Researcher: The target is a pyridoxamine 5'-phosphate oxidase family protein from Eubacteriales Family XIII. Incertae Sedis: MKEIINFLEQNKFGNLATSADGQPYVRPFEYGFKTDDGVFFYTSDDKAVYSQLQSNPKASFCATDENLTYVQLTGDVKFTDDKKYKDMMIQNSRNASKIYQSADNPQFKVFYMPHGHAMMHKHEGGYVCDENF

The starting antibody Fv is: VH: EVQLQESGPSLVKPSQTLSLTCSVTGDSRKIYMFSWIRKFPGNKLEYMGYIFTKGTTNYHPSLKSRISITRDTSKNQYYLQLNSVTTEDTATYYCASLSSGVWGAGTTVTVSS VL: DIVLTQSPATLSVTPGDSVSLSCRASQSVKFRLHWYQQKSHESPRLLIKYTDELQSGIPSRFSGSGSGTDFTLSINSVETEDFGMYFCQQTFSTPYTFGGGTKLEIK

A model of the two together, with the target as the first chain:
Amino acid sequence: MKEIINFLEQNKFGNLATSADGQPYVRPFEYGFKTDDGVFFYTSDDKAVYSQLQSNPKASFCATDENLTYVQLTGDVKFTDDKKYKDMMIQNSRNASKIYQSADNPQFKVFYMPHGHAMMHKHEGGYVCDENF
Amino acid sequence: EVQLQESGPSLVKPSQTLSLTCSVTGDSRKIYMFSWIRKFPGNKLEYMGYIFTKGTTNYHPSLKSRISITRDTSKNQYYLQLNSVTTEDTATYYCASLSSGVWGAGTTVTVSS
Amino acid sequence: DIVLTQSPATLSVTPGDSVSLSCRASQSVKFRLHWYQQKSHESPRLLIKYTDELQSGIPSRFSGSGSGTDFTLSINSVETEDFGMYFCQQTFSTPYTFGGGTKLEIK
Repeated sequence: MKEIINFLEQNKFGNLATSADGQPYVRPFEYGFKTDDGVFFYTSDDKAVYSQLQSNPKASFCATDENLTYVQLTGDVKFTDDKKYKDMMIQNSRNASKIYQSADNPQFKVFYMPHGHAMMHKHEGGYVCDENF
Repeated sequence: EVQLQESGPSLVKPSQTLSLTCSVTGDSRKIYMFSWIRKFPGNKLEYMGYIFTKGTTNYHPSLKSRISITRDTSKNQYYLQLNSVTTEDTATYYCASLSSGVWGAGTTVTVSS
Repeated sequence: DIVLTQSPATLSVTPGDSVSLSCRASQSVKFRLHWYQQKSHESPRLLIKYTDELQSGIPSRFSGSGSGTDFTLSINSVETEDFGMYFCQQTFSTPYTFGGGTKLEIK
């Protein structure tokens, strides 16, 4: 798991997949951070991804580097209003800081995968790392 | 471009309420948060609190019992109310947009008998 | 409250000198440290946001660096218009706080 998290810290931008009514959706997304409680992300309550996750709280995140190594996280998601995690997101993301200014912004929503499946694939050599978290 | 301007009394008596207005003009469509900051004699700056345009506030804990920050979105105005003032509240008061770095010119308020 | 300590309190220089102003935080503020200039009878002017992001309209001789608890504002080749007060501010956690300032004055 340490290698996977280190990859995500160096490759924070990827894509988040969601689904609603059997239809898959995907968009660019930013990895936030990991704690013992799970893997954290953010969005706005006026975005389609927010509505999709409210109706079907399942997601997959994939980040890829220039060597075609990638990490995939898959799991159920939960939203949190806990000021601790909202503050941590603002403190760990320059983009979140610029968009929302503070954790008190009413449109600012934080969600996380408390558990899930993590996979890393290195294109050259065919290496695969596969872990539950 | 956005402009901020403070207005209100320059003299307030101890125990009274200080009320200031921040008038916002120009293009403020991308500004969501306004702050009140004061500068004491001796050049010490103190953050007082902020308000989001949708109404959510945050106050400095030392002021929490006597501060109120409000707004009137129809007038594009933001208000500071500080109750039970003392001579320690004598300062230059600024409204500011910290996200854009734009500050008002400031208004000096003296608290004196 | 996070205390920001600026040093030196006063810095006397000749135009053309390069200088560094220090801001130290009592605990980590990560990248959420900002720099302002304030000249006599003027409002504060934002120079640097988020440690190192130079603001529009600010001369490129200004730069910011640091992380966590130790931050520096640098001015390469000070000009006469640069004299005045400089403040750091953190927005890592509320209440937001300012440093006590550094006065940049002509030698």

What is the site like?

Modeller: Numbering each chain sequentially, it spans target Ile90 to Gln107, from a largely helical stretch bearing positive Arg94 and Lys98 into a loop with Gln101, Asp104 and Pro106. I label antibody residues heavy or light; the rest are the target's. All structures and binding effects here are computed, not measured.

Researcher: What does heavy S99N with light F31L do?

Modeller: Predicted binding is much weaker, with no reliable pose. Heavy Ser99 originally touches Gln101, while light Phe31 lies across Gln91 through Arg94 and Ser97. Leucine may cover that surface poorly, but either swap could be responsible.

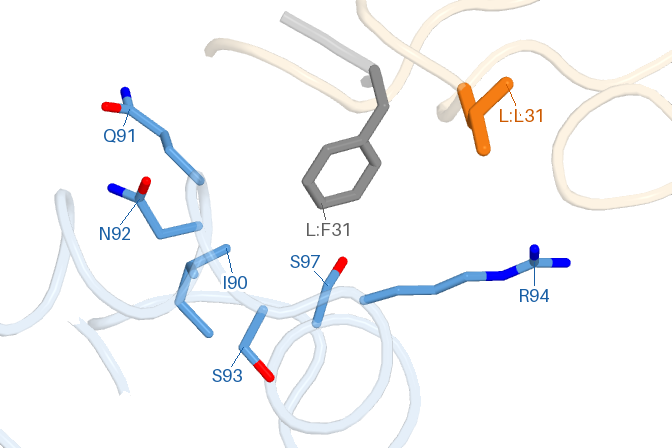
Light F31L beside target Ile90 to Arg94 and Ser97, with the old side chain gray, the new orange and target residues blue. The close-ups each come from a single predicted structure, whose polar contacts are dashed; the discussion ignores those that don't recur across predictions.

Researcher: And heavy Y50F/F52G?

Modeller: It ranks far worse, and its placement is uncertain. In CDR-H2, heavy Tyr50 hydrogen-bonds to Ser102 and Asp104, and heavy Phe52 rests against Asp104 and Asn105. Removing a hydroxyl and a ring probably loosens this loop contact.

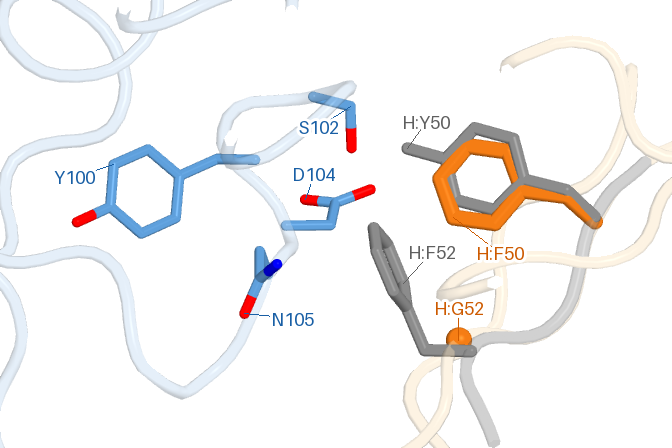
Heavy Y50F/F52G overlaid on the earlier pose near target Ser102, Asp104 and Asn105.

Researcher: Heavy S99T with light D52Y/E53T?

Modeller: Predicted binding is greatly reduced. Light Asp52 and Glu53 in CDR-L2 form salt bridges to Arg94, the latter also to Lys98. Neutral replacements cannot, a plausible cause, though no dependable structure emerges.

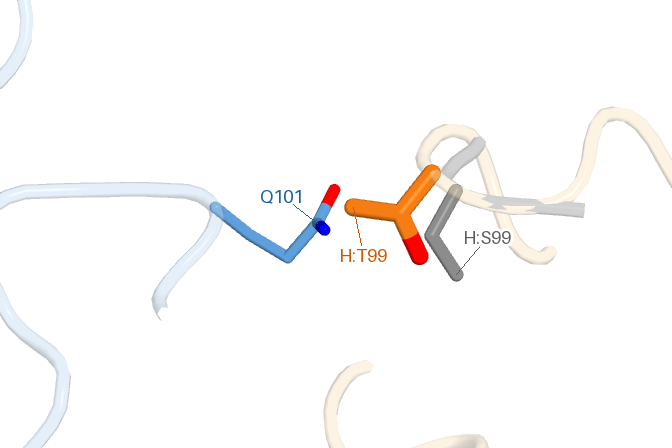
Heavy S99T superimposed on the earlier pose beside target Gln101.

Researcher: What about heavy S99Y with light E53D/F92L?

Modeller: That mutant ranks worse. Heavy Tyr99 adds a hydrogen bond to the Lys98 backbone, but the shorter light Asp53 bridges only Lys98, and light Leu92 lacks the former backbone hydrogen bond to Gln91. The losses seem to outweigh the gains.

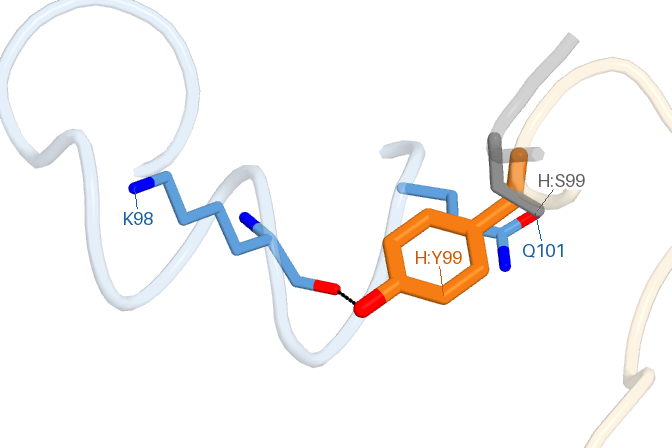
Heavy S99Y with target Lys98 and Gln101.

Researcher: Heavy S99T with light R32P/F92W?

Modeller: It is expected to be a much weaker binder, with no trustworthy pose. Proline cannot reproduce light Arg32's hydrogen bonds to Ser97 and the Gln101 backbone, and may distort CDR-L1. The other swaps, facing Gln101 and Gln91, could contribute.

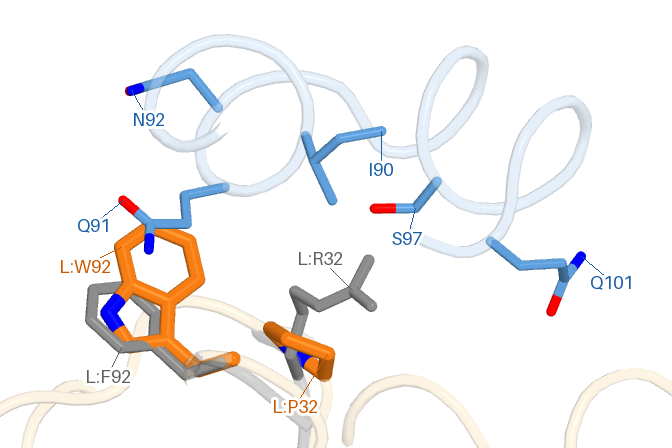
Light R32P/F92W overlaid on the earlier pose near target Gln91, Ser97 and Gln101.

Researcher: How does heavy I31L/T56V fare?

Modeller: Predicted binding is improved, making this the working design. Heavy Val56 keeps threonine's contact with Asp104 and adds Pro106, whose nonpolar ring plausibly prefers a methyl to a hydroxyl. Heavy position 31 makes no consistent contact before or after, but neighbouring heavy Tyr32 now hydrogen-bonds to Gln101, so either swap may help.

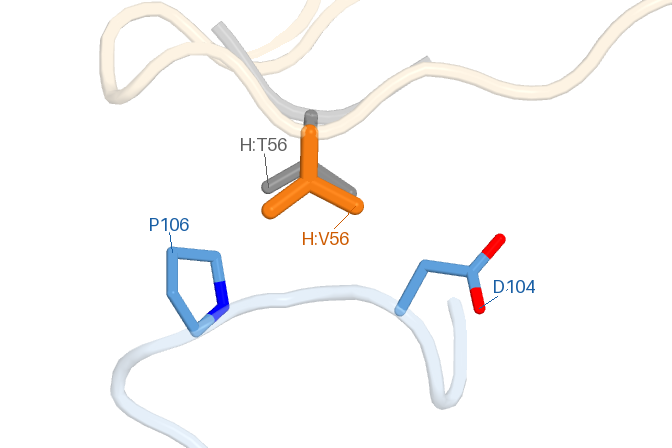
Heavy T56V with target Asp104 and Pro106.

Researcher: Heavy Y50S with light K30Y/F92W?

Modeller: It ranks far below the working design and cannot be placed reliably. Serine is probably too short for heavy Tyr50's bonds to Ser102 and Asp104. Light Lys30's hydrogen bond to Asn92 and light Phe92's fit against Gln91 are also at risk.

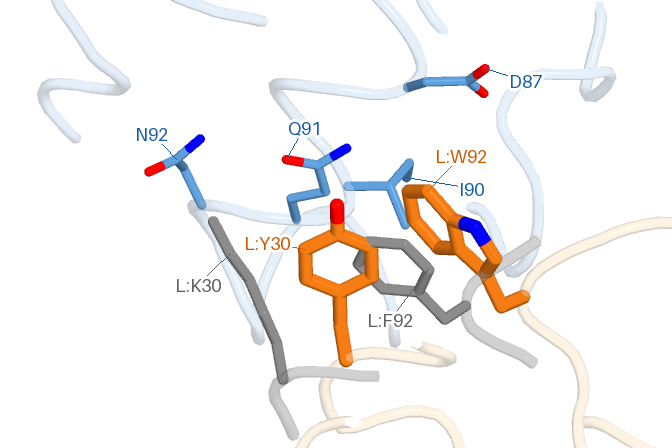
Light K30Y/F92W near target Asp87, Ile90, Gln91 and Asn92.

Researcher: And heavy Y50I/F52P?

Modeller: Predicted binding is far weaker. The new contacts are uncertain, but the rings that meet Ser102 and Asp104 through Pro106 are gone, suggesting that hydrophobicity alone is insufficient here.

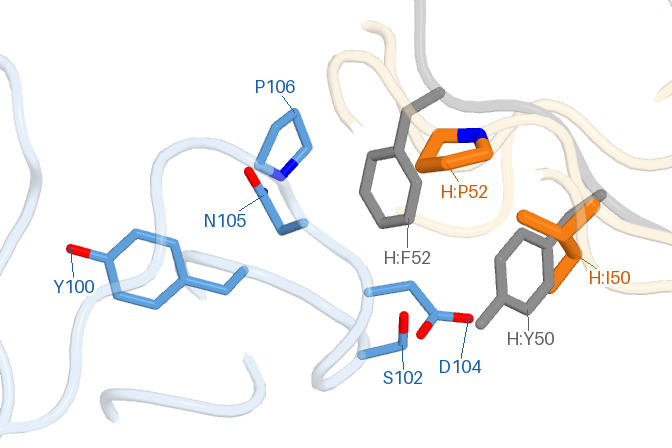
Heavy Y50I/F52P superimposed on the earlier pose near target Ser102 and Asp104 to Pro106.

Researcher: Heavy V56F with light Y50S/F92T?

Modeller: Predicted binding is reduced. Heavy Phe56 touches Pro106 but loses Asp104. Light Ser50 keeps its backbone bond to Arg94 but gives up tyrosine's contacts with Ser97 and Lys98. Light Thr92 preserves the Gln91 contacts, while light Lys30's bond to Asn92 disappears, so several losses may add up.

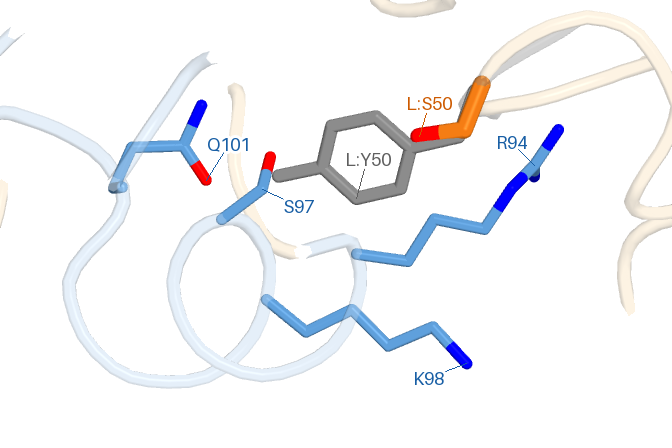
Light Y50S with target Arg94, Ser97, Lys98 and Gln101.

Researcher: What about heavy Y32G with light Y50N?

Modeller: This mutant ranks worse. Heavy Gly32 only grazes Gln101, where tyrosine hydrogen-bonds to both that residue and the Ile99 backbone. Light Asn50, like serine, loses Ser97 and Lys98. Both positions appear to benefit from tyrosine's reach.

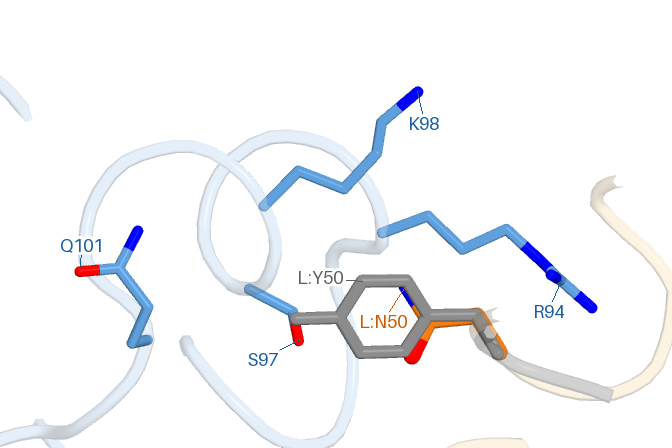
Light Y50N beside target Arg94, Ser97, Lys98 and Gln101.

Researcher: Light F31D/Q55E?

Modeller: Predicted binding is stronger, and both swaps carry forward. Light Asp31 trades phenylalanine's broad coverage for a salt bridge to Arg94. Light Arg32 exchanges its Ser97 hydrogen bond for bonds to the Ile90 and Gln91 backbones. Light position 55 has no lasting contact either way, though extra negative charge may suit this positive helix.

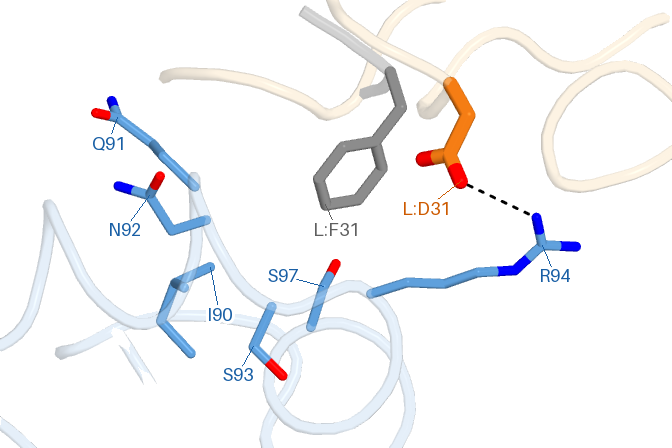
Light F31D with target Ile90 to Arg94 and Ser97.

Researcher: And light D31F/R32L/F92Y?

Modeller: It ranks better and becomes the working design. Restored light Phe31 gives up the salt bridge and covers Gln91 through Arg94. Light Leu32 loses arginine's hydrogen bonds but stays against Gln91, while light Tyr92 regains a bond from its backbone to Gln91. Packing around Gln91 may compensate for the polar losses, but no swap is isolated.

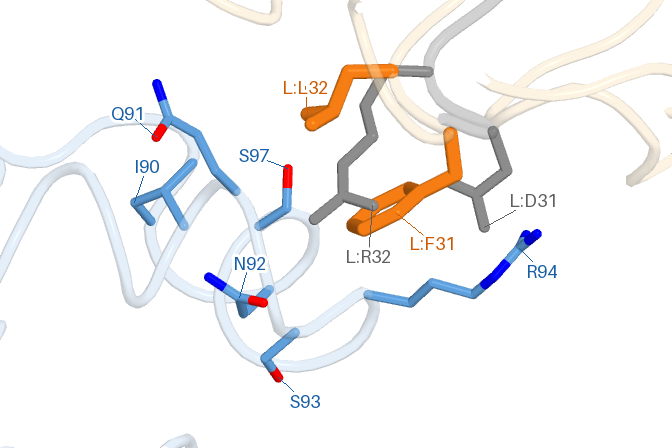
Light D31F/R32L beside target Ile90 to Arg94 and Ser97.

Researcher: How about heavy L98E/S99R?

Modeller: This is expected to be a stronger binder, so both CDR-H3 swaps stay. Heavy Arg99 keeps serine's Gln101 contact and adds a hydrogen bond to that residue's backbone, perhaps through its longer reach. Heavy position 98 remains without a regular partner. Elsewhere, heavy Asn58 gains a hydrogen bond to Asp104, and heavy Phe52 and Val56 regain contact with Pro106.

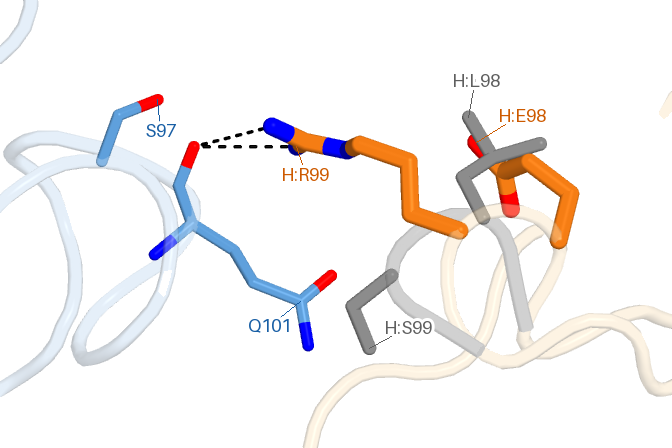
Heavy L98E/S99R with target Ser97 and Gln101.

Researcher: Heavy F52L with light Y92W?

Modeller: Predicted binding is sharply reduced. Heavy Leu52 touches only Asp104, whereas phenylalanine also covers Ser102, Asn105 and Pro106. Heavy Tyr32 and heavy Tyr50 lose contacts too. Light Trp92 retains its Gln91 interactions, which points toward the heavy swap without proving it.

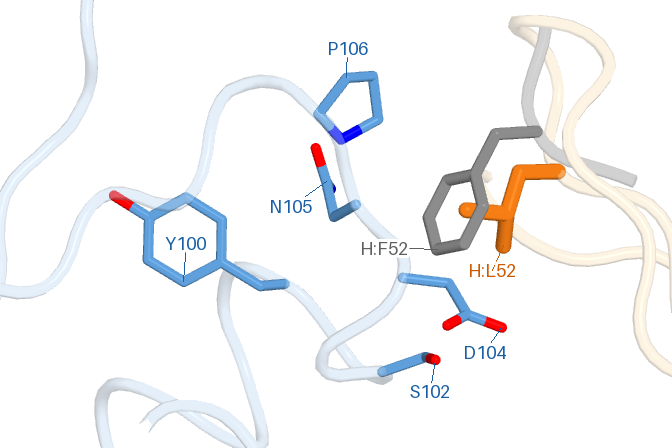
Heavy F52L near target Ser102 and Asp104 to Pro106.

Researcher: Heavy Y50W/F52I with light Y92N?

Modeller: It ranks far worse, with no convincing pose. Tryptophan lacks heavy Tyr50's hydroxyl, and isoleucine lacks heavy Phe52's flat face, probably disrupting the fit around Asp104. Light Asn92 also removes a ring beside Gln91.

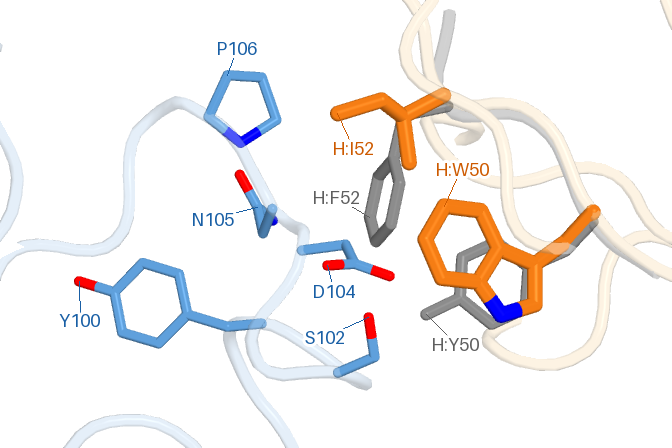
Heavy Y50W/F52I overlaid on the earlier pose near target Ser102 and Asp104 to Pro106.

Researcher: Which design is best overall?

Modeller: The one carrying heavy I31L/T56V/L98E/S99R and light R32L/Q55E/F92Y. It ranks far better than the start, with a confidently predicted interface: VH: EVQLQESGPSLVKPSQTLSLTCSVTGDSRKLYMFSWIRKFPGNKLEYMGYIFTKGVTNYHPSLKSRISITRDTSKNQYYLQLNSVTTEDTATYYCASERSGVWGAGTTVTVSS VL: DIVLTQSPATLSVTPGDSVSLSCRASQSVKFLLHWYQQKSHESPRLLIKYTDELESGIPSRFSGSGSGTDFTLSINSVETEDFGMYFCQQTYSTPYTFGGGTKLEIK

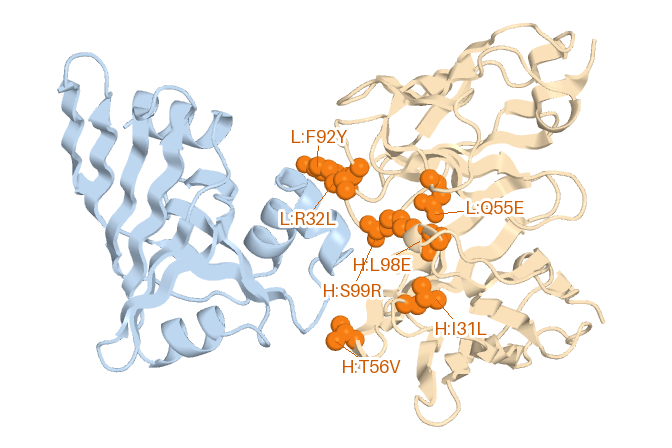
The final complex, with the target pale blue, the binder pale orange and side chains changed from the start as orange spheres.

Researcher: What does this target want from a binder?

Modeller: Along the target loop, the predictions favor heavy Tyr50 for hydrogen bonds, heavy Phe52 for broad aromatic contact and compact, nonpolar heavy Val56 beside Pro106, with heavy Tyr32 and Arg99 bonding to Gln101. Along the helix, they favor acidic light Asp52 and Glu53 facing Arg94 and Lys98, light Tyr50 reaching Ser97, and light Phe31, Leu32 and Tyr92 around Gln91. Light position 31 also accepts aspartate, at least alongside light Arg32 and Glu55.

They disfavor replacing the heavy CDR-H2 rings, shrinking light Tyr50, neutralizing the light acidic pair, or placing proline at light 32. Because the swaps always come in groups, each preference remains an inference.